# Nanobody designs against a DUF1330 domain-containing protein from Acidimicrobiia

Target sequence: MYRSEYVRMPSSNHKGSAQETKAEDMAGYFVLHTKWHTLERLSEYQQGAQEAVAEYGGKFLVYDVRPEVIEGESEHAATVILEFADLETVKAWYNSPGYQKVLQIRLESSEGIGRFVTNSG

Starting nanobody (both chains numbered sequentially): QVQLQESGGGLVQAGGSLRLSCATSTHLSDDYLMAWFRQAPGKEREFVAVLFLDDGRIDYANSVKNRFTISRDNAKNTVYLQMNSLKPEDTAVYYCAAADLSGRRLFFGEIKNWGQGTQVTVSS

The predicted pose of the binder on its target:
Amino acid sequence: MYRSEYVRMPSSNHKGSAQETKAEDMAGYFVLHTKWHTLERLSEYQQGAQEAVAEYGGKFLVYDVRPEVIEGESEHAATVILEFADLETVKAWYNSPGYQKVLQIRLESSEGIGRFVTNSG
Amino acid sequence: QVQLQESGGGLVQAGGSLRLSCATSTHLSDDYLMAWFRQAPGKEREFVAVLFLDDGRIDYANSVKNRFTISRDNAKNTVYLQMNSLKPEDTAVYYCAAADLSGRRLFFGEIKNWGQGTQVTVSS
């Protein structure tokens, strides 16, 4: 997965952007831990979700249906991490007509926790 | 490469029963799931049932719940679909499928291991 490059040259146009690659590198993520209890419409959800992710330039960083639980207790059977250009983009994807069209499939067919995440400094 | 072969299809009157079998060419590890799909003429292939080999989880399409039962016999490398109370709407080619979850991915649209199918025809 490529991230924005780290460079020492400051932007010529802006104050306070001595770390211009870090400001431009503040990707947005959707982190989902979920267990599907009803699999009939899984393919419909996956196809619609992947199409919406692609429309918004997102990438699947992680999809693991059997993550290892090293500590704590978890009933969630899968972990998904999607990466988008920034936090505004991941929120736009989540609220997009394309994703919203299939979101209810996941909400009705699984249980879990979804989060928007960024690594801003 | 896993080879799958279905058998047990045929013509049956409504209300009747059939048992489909899916023989695998080798013993499948607990990292697999086994599933049944079906395809009626002019329609997309649709999910029927799934069995996860690691913990025995089973799920069914709503249209077949309480009428169909998926099971396996590890001694024979065979998965079954018992179909009771058959309806004309169950008429389709039934396909057995296997997905290897050791890669930690599950996409039904990406399943590579399919049998050739067995025809089930339910007359009214």
């Amino acid at each position: 997965m490529y991230r924005s490059e780290y460079v020492r040259m400051p932007s010529s146009n802006h104050k306070g952007s001595a770390q211009e690659t870090k400001a431009e590198d503040m990707a947005g993520y959707f982190v989902l831990h979920t267990k599907w209890h009803t699999l009939e419409r899984l393919s419909e959800y996956q196809q619609g979700a992947q199409e919406a992710v692609a429309e918004y330039g997102g990438k699947f960083l992680v999809y693991d249906v059997r993550p290892e639980v090293i500590e704590g207790e978890s009933e969630h059977a899968a972990t998904v991490i999607l990466e988008f250009a920034d936090l505004e983009t991941v929120k736009a994807w989540y609220n997009s007509p394309g994703y919203q069209k299939v979101l209810q499939i996941r909400l009705e067919s699984s249980e879990g926790i979804g989060r928007f995440v960024t690594n801003s400094g | 490469q896993v080879q799958l072969q279905e058998s047990g299809g045929g013509l049956v009157q409504a209300g009747g029963s059939l048992r489909l079998s899916c023989a695998t060419s080798t013993h499948l590890s607990d990292d697999y799931l086994m599933a049944w799909f079906r395809q009626a003429p002019g329609k997309e292939r649709e999910f029927v049932a799934v069995l996860f080999l690691d913990d025995g989880r089973i799920d069914y399409a709503n249209s077949v719940k309480n009428r169909f039962t998926i099971s396996r016999d590890n001694a024979k490398n065979t998965v079954y679909l018992q179909m009771n109370s058959l309806k004309p709407e169950d008429t389709a080619v039934y396909y057995c499928a296997a997905a290897d979850l050791s890669g930690r991915r599950l996409f039904f649209g990406e399943i590579k291991n399919w049998g050739q199918g067995t025809q089930v025809t339910v007359s009214s």

All structures and outcomes here are computed rather than measured, so every effect on binding is a prediction.

## The CDR3 aromatic and the edge of CDR2

The model says F107Y weakens the interface with the target. In the starting design, Phe107 of the binder's CDR3 rests against the target's Gln46 and Tyr63. Tyrosine adds only a hydroxyl, yet this design has no reliable pose, so contacts cannot explain the loss. The starting design remains the running best.

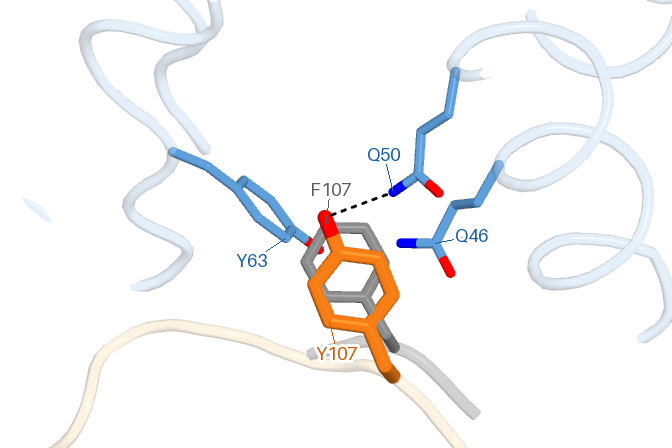
F107Y beside target Gln46, Gln50 and Tyr63, with the old side chain in gray, the new one in orange and target residues in blue. Throughout, dashed lines are the polar contacts of just the one model drawn; the text goes by what most predictions agree on, which may be fewer bonds.

The binder is next changed by D59I and G109H, and a large gain in predicted binding follows. In CDR2, Asp59 lay against target Thr38 and hydrogen-bonded to the backbone of Leu39, whereas Ile59 meets Leu39 with a hydrophobic side chain. In CDR3, Gly109 had no lasting contact, while His109 touches target Gln47 and hydrogen-bonds to Gln50. Either substitution could account for the gain, and both carry forward in the new running best.

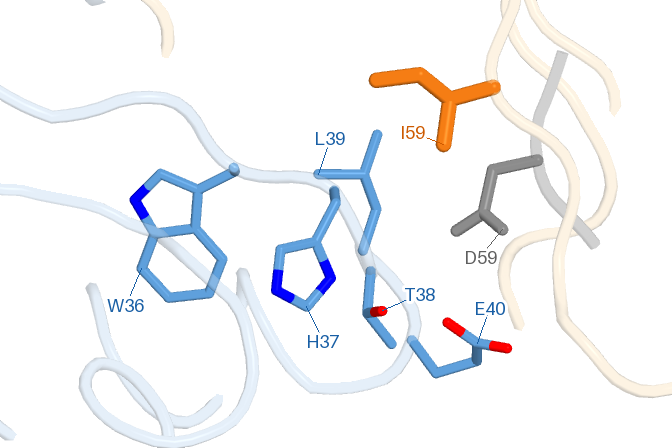
D59I beside the target loop from Trp36 to Glu40.

With D31P and I59K, interaction with the target is predicted to be strongly disfavored. Proline in CDR1 gives up the salt bridge from Asp31 to target Arg66, although binder Asp30 forms one instead. Lys59 still touches target Leu39 and hydrogen-bonds to the backbone of Trp36, but it puts a charge beside a hydrophobic residue. Either change may be costly, and neither is kept.

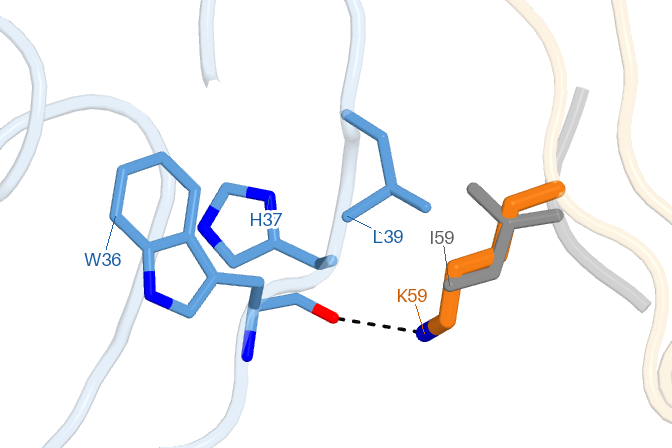
I59K with target Trp36, His37 and Leu39.

## Charges around target Asp64 and Arg66

Taken on its own, R104N appears to disfavor binding greatly in the model. Arg104 in CDR3 forms salt bridges with target Asp64 and Glu68 and hydrogen-bonds to the backbone of Arg66. Asparagine still touches Asp64 and keeps the main-chain hydrogen bond to target Val65, but loses the rest. This acidic patch probably needs arginine's reach and positive charge, and Arg104 stays.

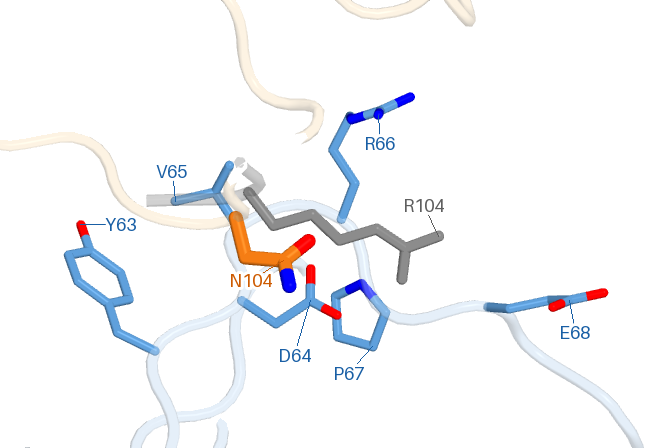
R104N beside target residues Tyr63 to Glu68.

The model says D54V with I59R greatly weakens the interface. Asp54 in CDR2 forms a salt bridge with target Arg66, which valine only grazes. Arg59 keeps contact with target Leu39 but brings a positive charge near Lys35. The pair thus removes an attraction and adds a likely repulsion, and the running best stands.

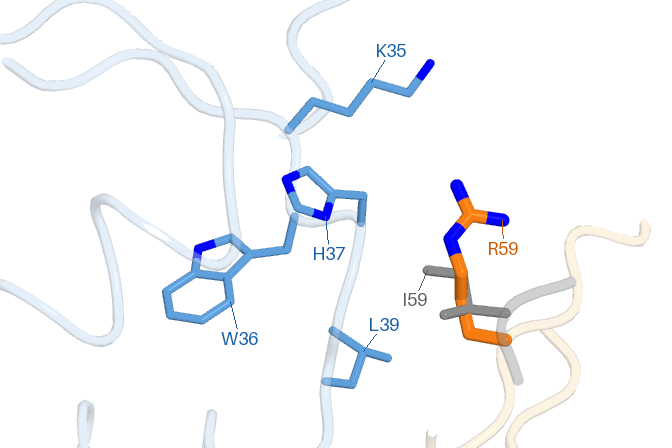
I59R with target Lys35, Trp36, His37 and Leu39.

## CDR3 along the target helix and CDR2 near Lys35

When the binder is changed by L106T and H109S, predicted binding is severely impaired. Leu106 touches target Val65 and hydrogen-bonds through its backbone to Gln46 and Tyr63, while His109 reaches target Gln47 and Gln50. The smaller, polar replacements may fail to fill this surface, but no dependable pose emerges to show it. Both are dropped.

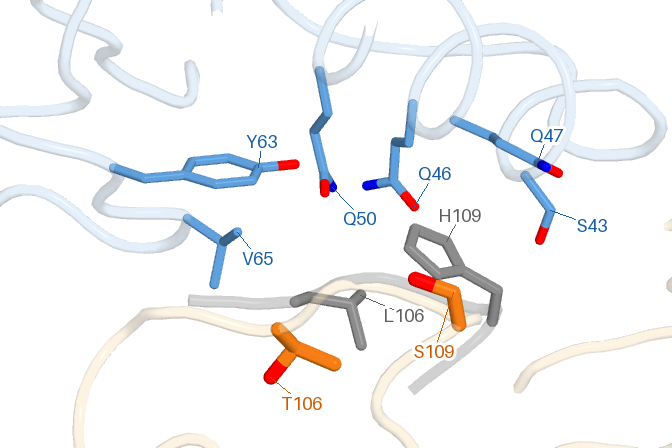
L106T and H109S with target Gln46, Gln47, Gln50, Tyr63 and Val65.

In the I59G and F107L design, the modeled interaction is heavily disfavored. Glycine removes the side chain that meets target Leu39. Leucine replaces a ring that, in the running best, lies against target Gln46, Gln50, Phe60 and Tyr63. Lost packing is a plausible cause, though the pose is too uncertain to tell, and neither substitution is kept.

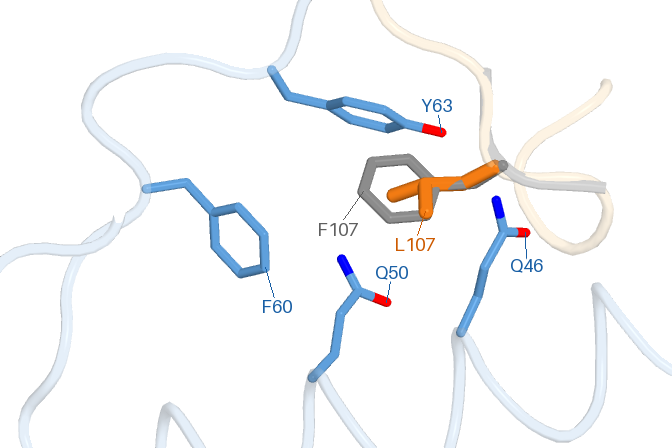
F107L with target Gln46, Gln50, Phe60 and Tyr63.

Taken together, R57W and F107Y appear to favor binding in the model. Arg57 in CDR2 only skims target Lys35 and Ala77, whereas the broad, uncharged tryptophan ring settles against Lys35 and His76. Tyr107 loses target Phe60, keeps Gln46 and Tyr63, and hydrogen-bonds to Gln50, while binder His109 leaves target Gln47. Because F107Y alone hurt the starting design, either Trp57 supplies the gain or tyrosine's value depends on its surroundings. Both enter the new running best.

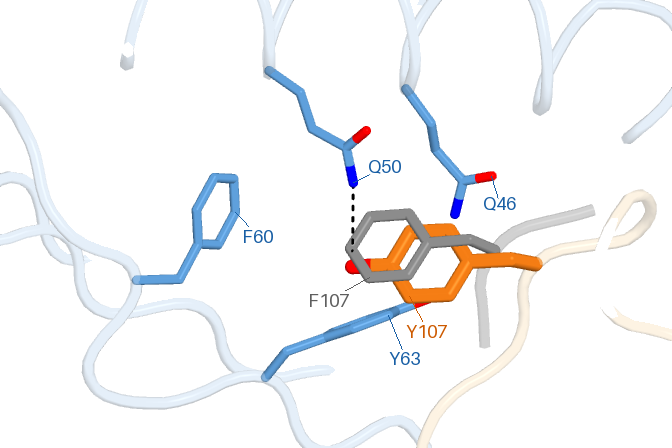
F107Y with target Gln46, Gln50, Phe60 and Tyr63.

The model says R104N with L106F weakens the interface. Asn104 loses the salt bridge to target Asp64 and the backbone bond to Val65, and just brushes Tyr63. Phe106 preserves leucine's backbone hydrogen bonds to target Gln46 and Tyr63, which need no particular side chain. The earlier result with R104N makes it the likelier cause, and the pair is set aside.

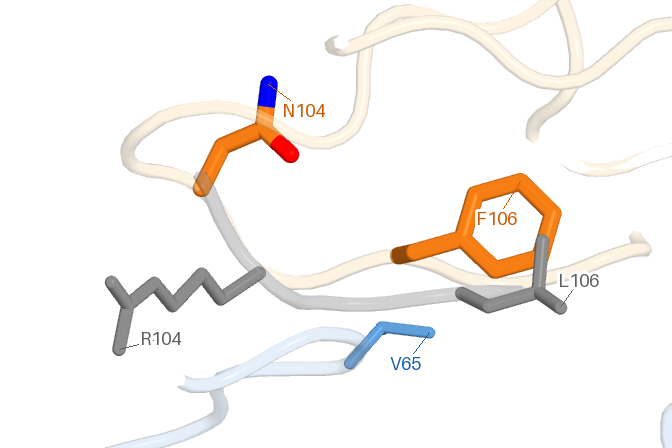
R104N and L106F near target Val65, with the old binder laid onto the new pose.

Changing the binder by F52M and Y107R impairs predicted binding. Met52 in CDR2 lies against target Arg66, which Phe52 hardly reached. Arg107 retains tyrosine's contacts with target Gln46 and Tyr63 and its hydrogen bond to Gln50. The contacts do not explain the decline, though trading rings for flexible chains may carry a cost. The running best is unchanged.

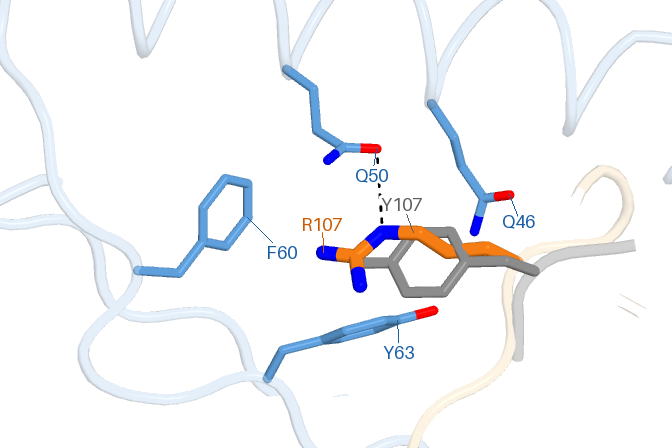
Y107R with target Gln46, Gln50, Phe60 and Tyr63.

## The base of CDR3 and the CDR2 face

Under the A99M substitution, interaction with the target is predicted to be favored. Neither alanine nor methionine at this CDR3 position makes steady contact with the target. Elsewhere, binder Phe47 gains contact with target Glu40, Ile59 reaches target Thr38, and the backbone of binder Tyr60 hydrogen-bonds to Thr38. Methionine may act indirectly, by adjusting how the nanobody sits. This design becomes the running best.

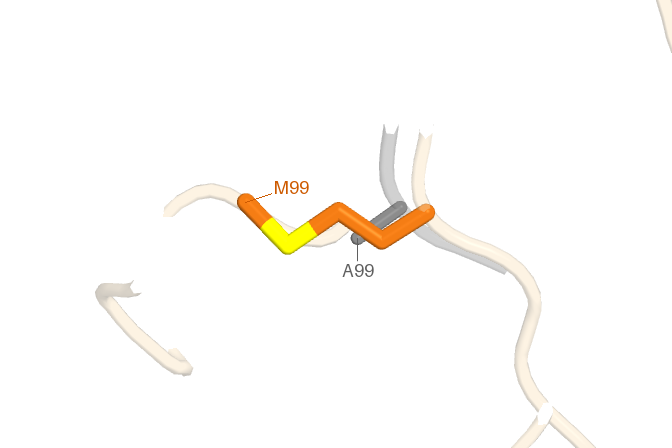
A99M, with no target residue close enough to be drawn.

Together, W57R and I59D appear to disfavor modeled binding sharply. Both restore starting residues. Arg57 makes only glancing contacts where tryptophan lay against target Lys35 and His76. Asp59 regains its hydrogen bond to the backbone of target Leu39 but gives up isoleucine's packing on His37 and Leu39. Binder Asp55 also loses target Arg66 and His76. This face seems to prefer nonpolar bulk, though the two effects cannot be separated, and Trp57 and Ile59 stay.

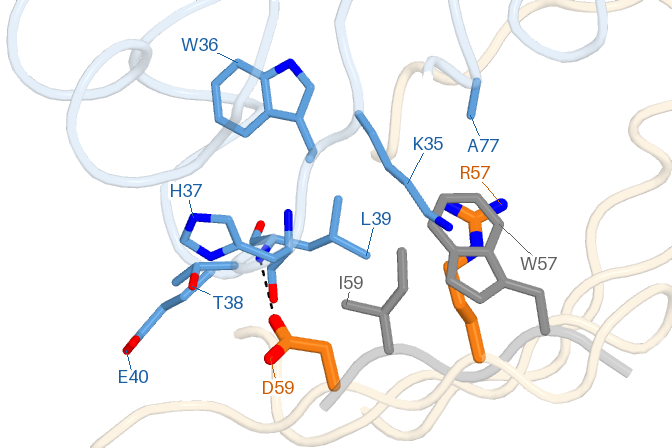
W57R and I59D with target Lys35 to Glu40 and Ala77.

The model says D55T leaves the interface about as strong as before. Asp55 in CDR2 forms a salt bridge with target Arg66 and a hydrogen bond with His76, but also sits near the negatively charged Glu75. Threonine simply rests against His76. Lost attraction and relieved repulsion may cancel, and the running best keeps Asp55.

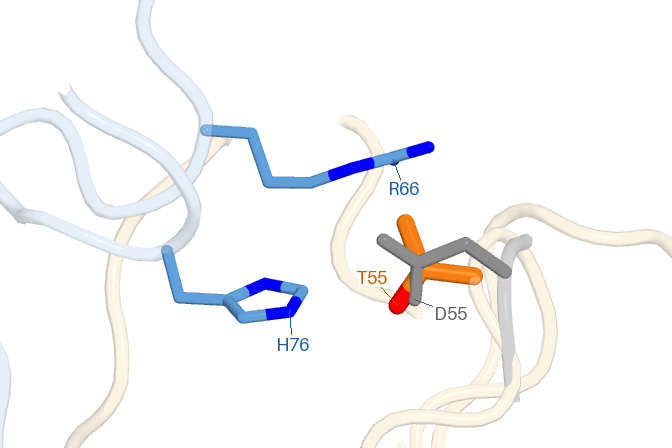
D55T with target Arg66 and His76.

The binder is then changed by I59L and L101R, and predicted binding declines. Leu59 keeps target His37 and Leu39 but misses Thr38. In CDR3, Leu101 scarcely touched target Val65, whereas Arg101 presses against the like-charged Arg66. Binder Trp57 also shifts from target Lys35 to Arg66. Poorer fit or repulsion could be responsible, and neither substitution carries forward.

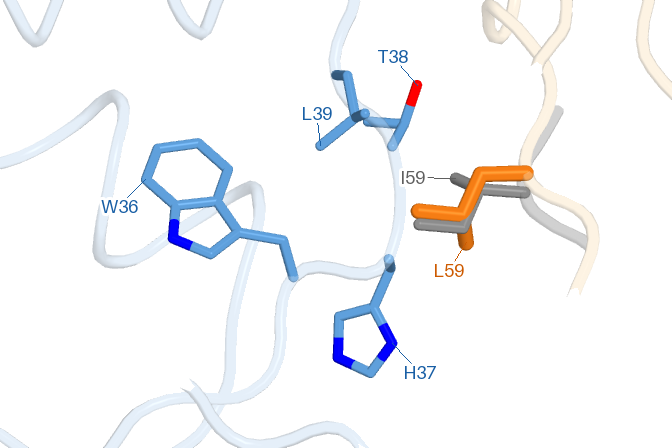
I59L with target Trp36, His37, Thr38 and Leu39.

## The target's Tyr63 to Arg66 stretch and Leu39 loop

With R104L and R105N, the predicted interaction is strongly disfavored. Leu104 loses both the salt bridge to target Asp64 and the backbone bond to Val65, while Asn105 touches target Tyr63 much as arginine did. Across the interface, binder Ile59, Tyr60 and Asn62 all lose target Thr38. The result fits a need for Arg104 without clearing R105N, and both arginines stay.

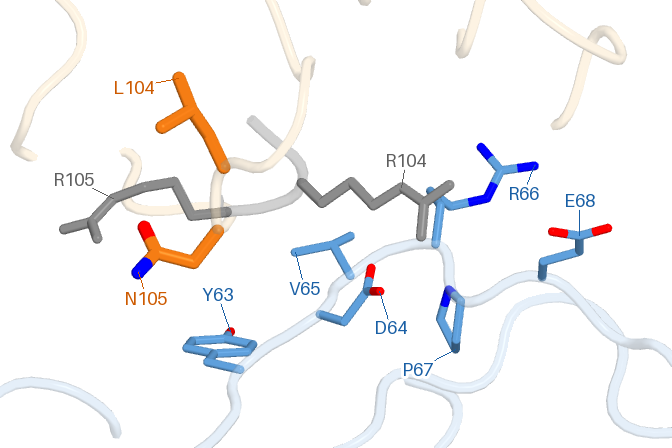
R104L and R105N beside target residues Tyr63 to Glu68.

As a pair, D54P and D55T appear to disfavor binding greatly in the model. Pro54 touches target Arg66 without a salt bridge, and Thr55 has no stable contact. Binder Asp31 pairs with Arg66 instead, evidently without making up the loss. Since D55T alone was neutral, the cause is probably D54P, through lost charge or a constrained backbone, or else the removal of both acids at once. The running best stands.

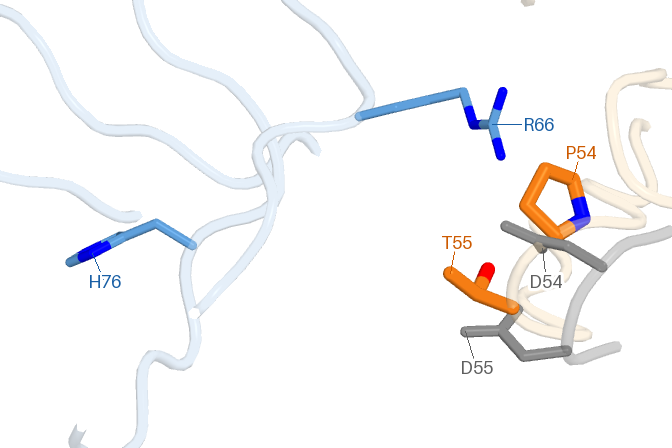
D54P and D55T with target Arg66 and His76.

The model says I59F with R104A severely weakens the interface. Phenylalanine puts a larger ring where isoleucine fits target His37, Thr38 and Leu39, and alanine cannot form arginine's salt bridge to target Asp64. No trustworthy pose results, so the effect of Phe59 is unknown, and the pair is not kept.

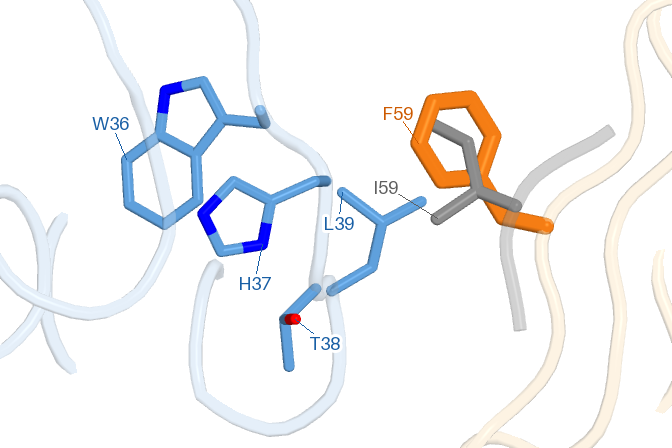
I59F with target Trp36, His37, Thr38 and Leu39.

## The whole interface

The best design overall carries R57W, D59I, A99M, F107Y and G109H. It has a confidently modeled interface and is predicted to bind far better than the starting nanobody.

Final sequence: QVQLQESGGGLVQAGGSLRLSCATSTHLSDDYLMAWFRQAPGKEREFVAVLFLDDGWIIYANSVKNRFTISRDNAKNTVYLQMNSLKPEDTAVYYCAAMDLSGRRLYFHEIKNWGQGTQVTVSS

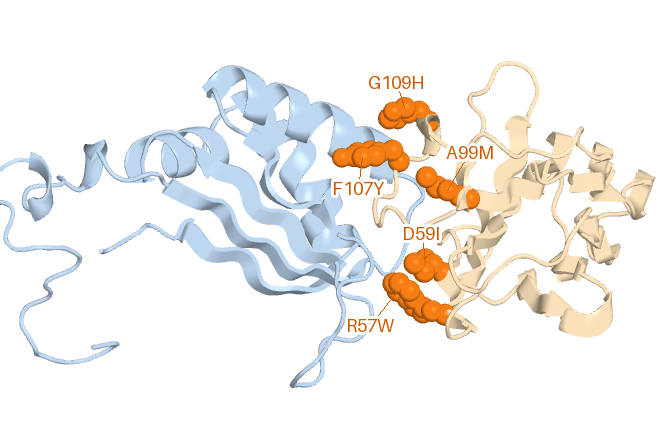
The final complex, with the target in pale blue, the binder in pale orange and side chains that differ from the start as orange spheres.

The predictions favor complementary charges on neighboring target residues: binder Arg104 against target Asp64, and binder Asp54 against target Arg66. Binder Asp55 is more forgiving and tolerates threonine while Asp54 is present.

They also favor nonpolar bulk in CDR2, with Trp57 against target Lys35 and His76, and Ile59 against target His37 to Leu39. In CDR3, Leu106 and Phe108 cover target Leu42, and an aromatic residue at binder position 107 meets target Gln46 and Tyr63. Met99 appears to help indirectly. His109 belongs to the favored design, but its own contribution is unresolved.

The predictions argue against uncharged replacements for binder Arg104 or Asp54, and against new positive charges near target Lys35 or Arg66. Designs with a charged residue or glycine at binder position 59, or smaller side chains at 106, 107 or 109, also fare poorly. Much of this evidence comes from paired substitutions, so it applies more firmly to the combinations than to any one residue.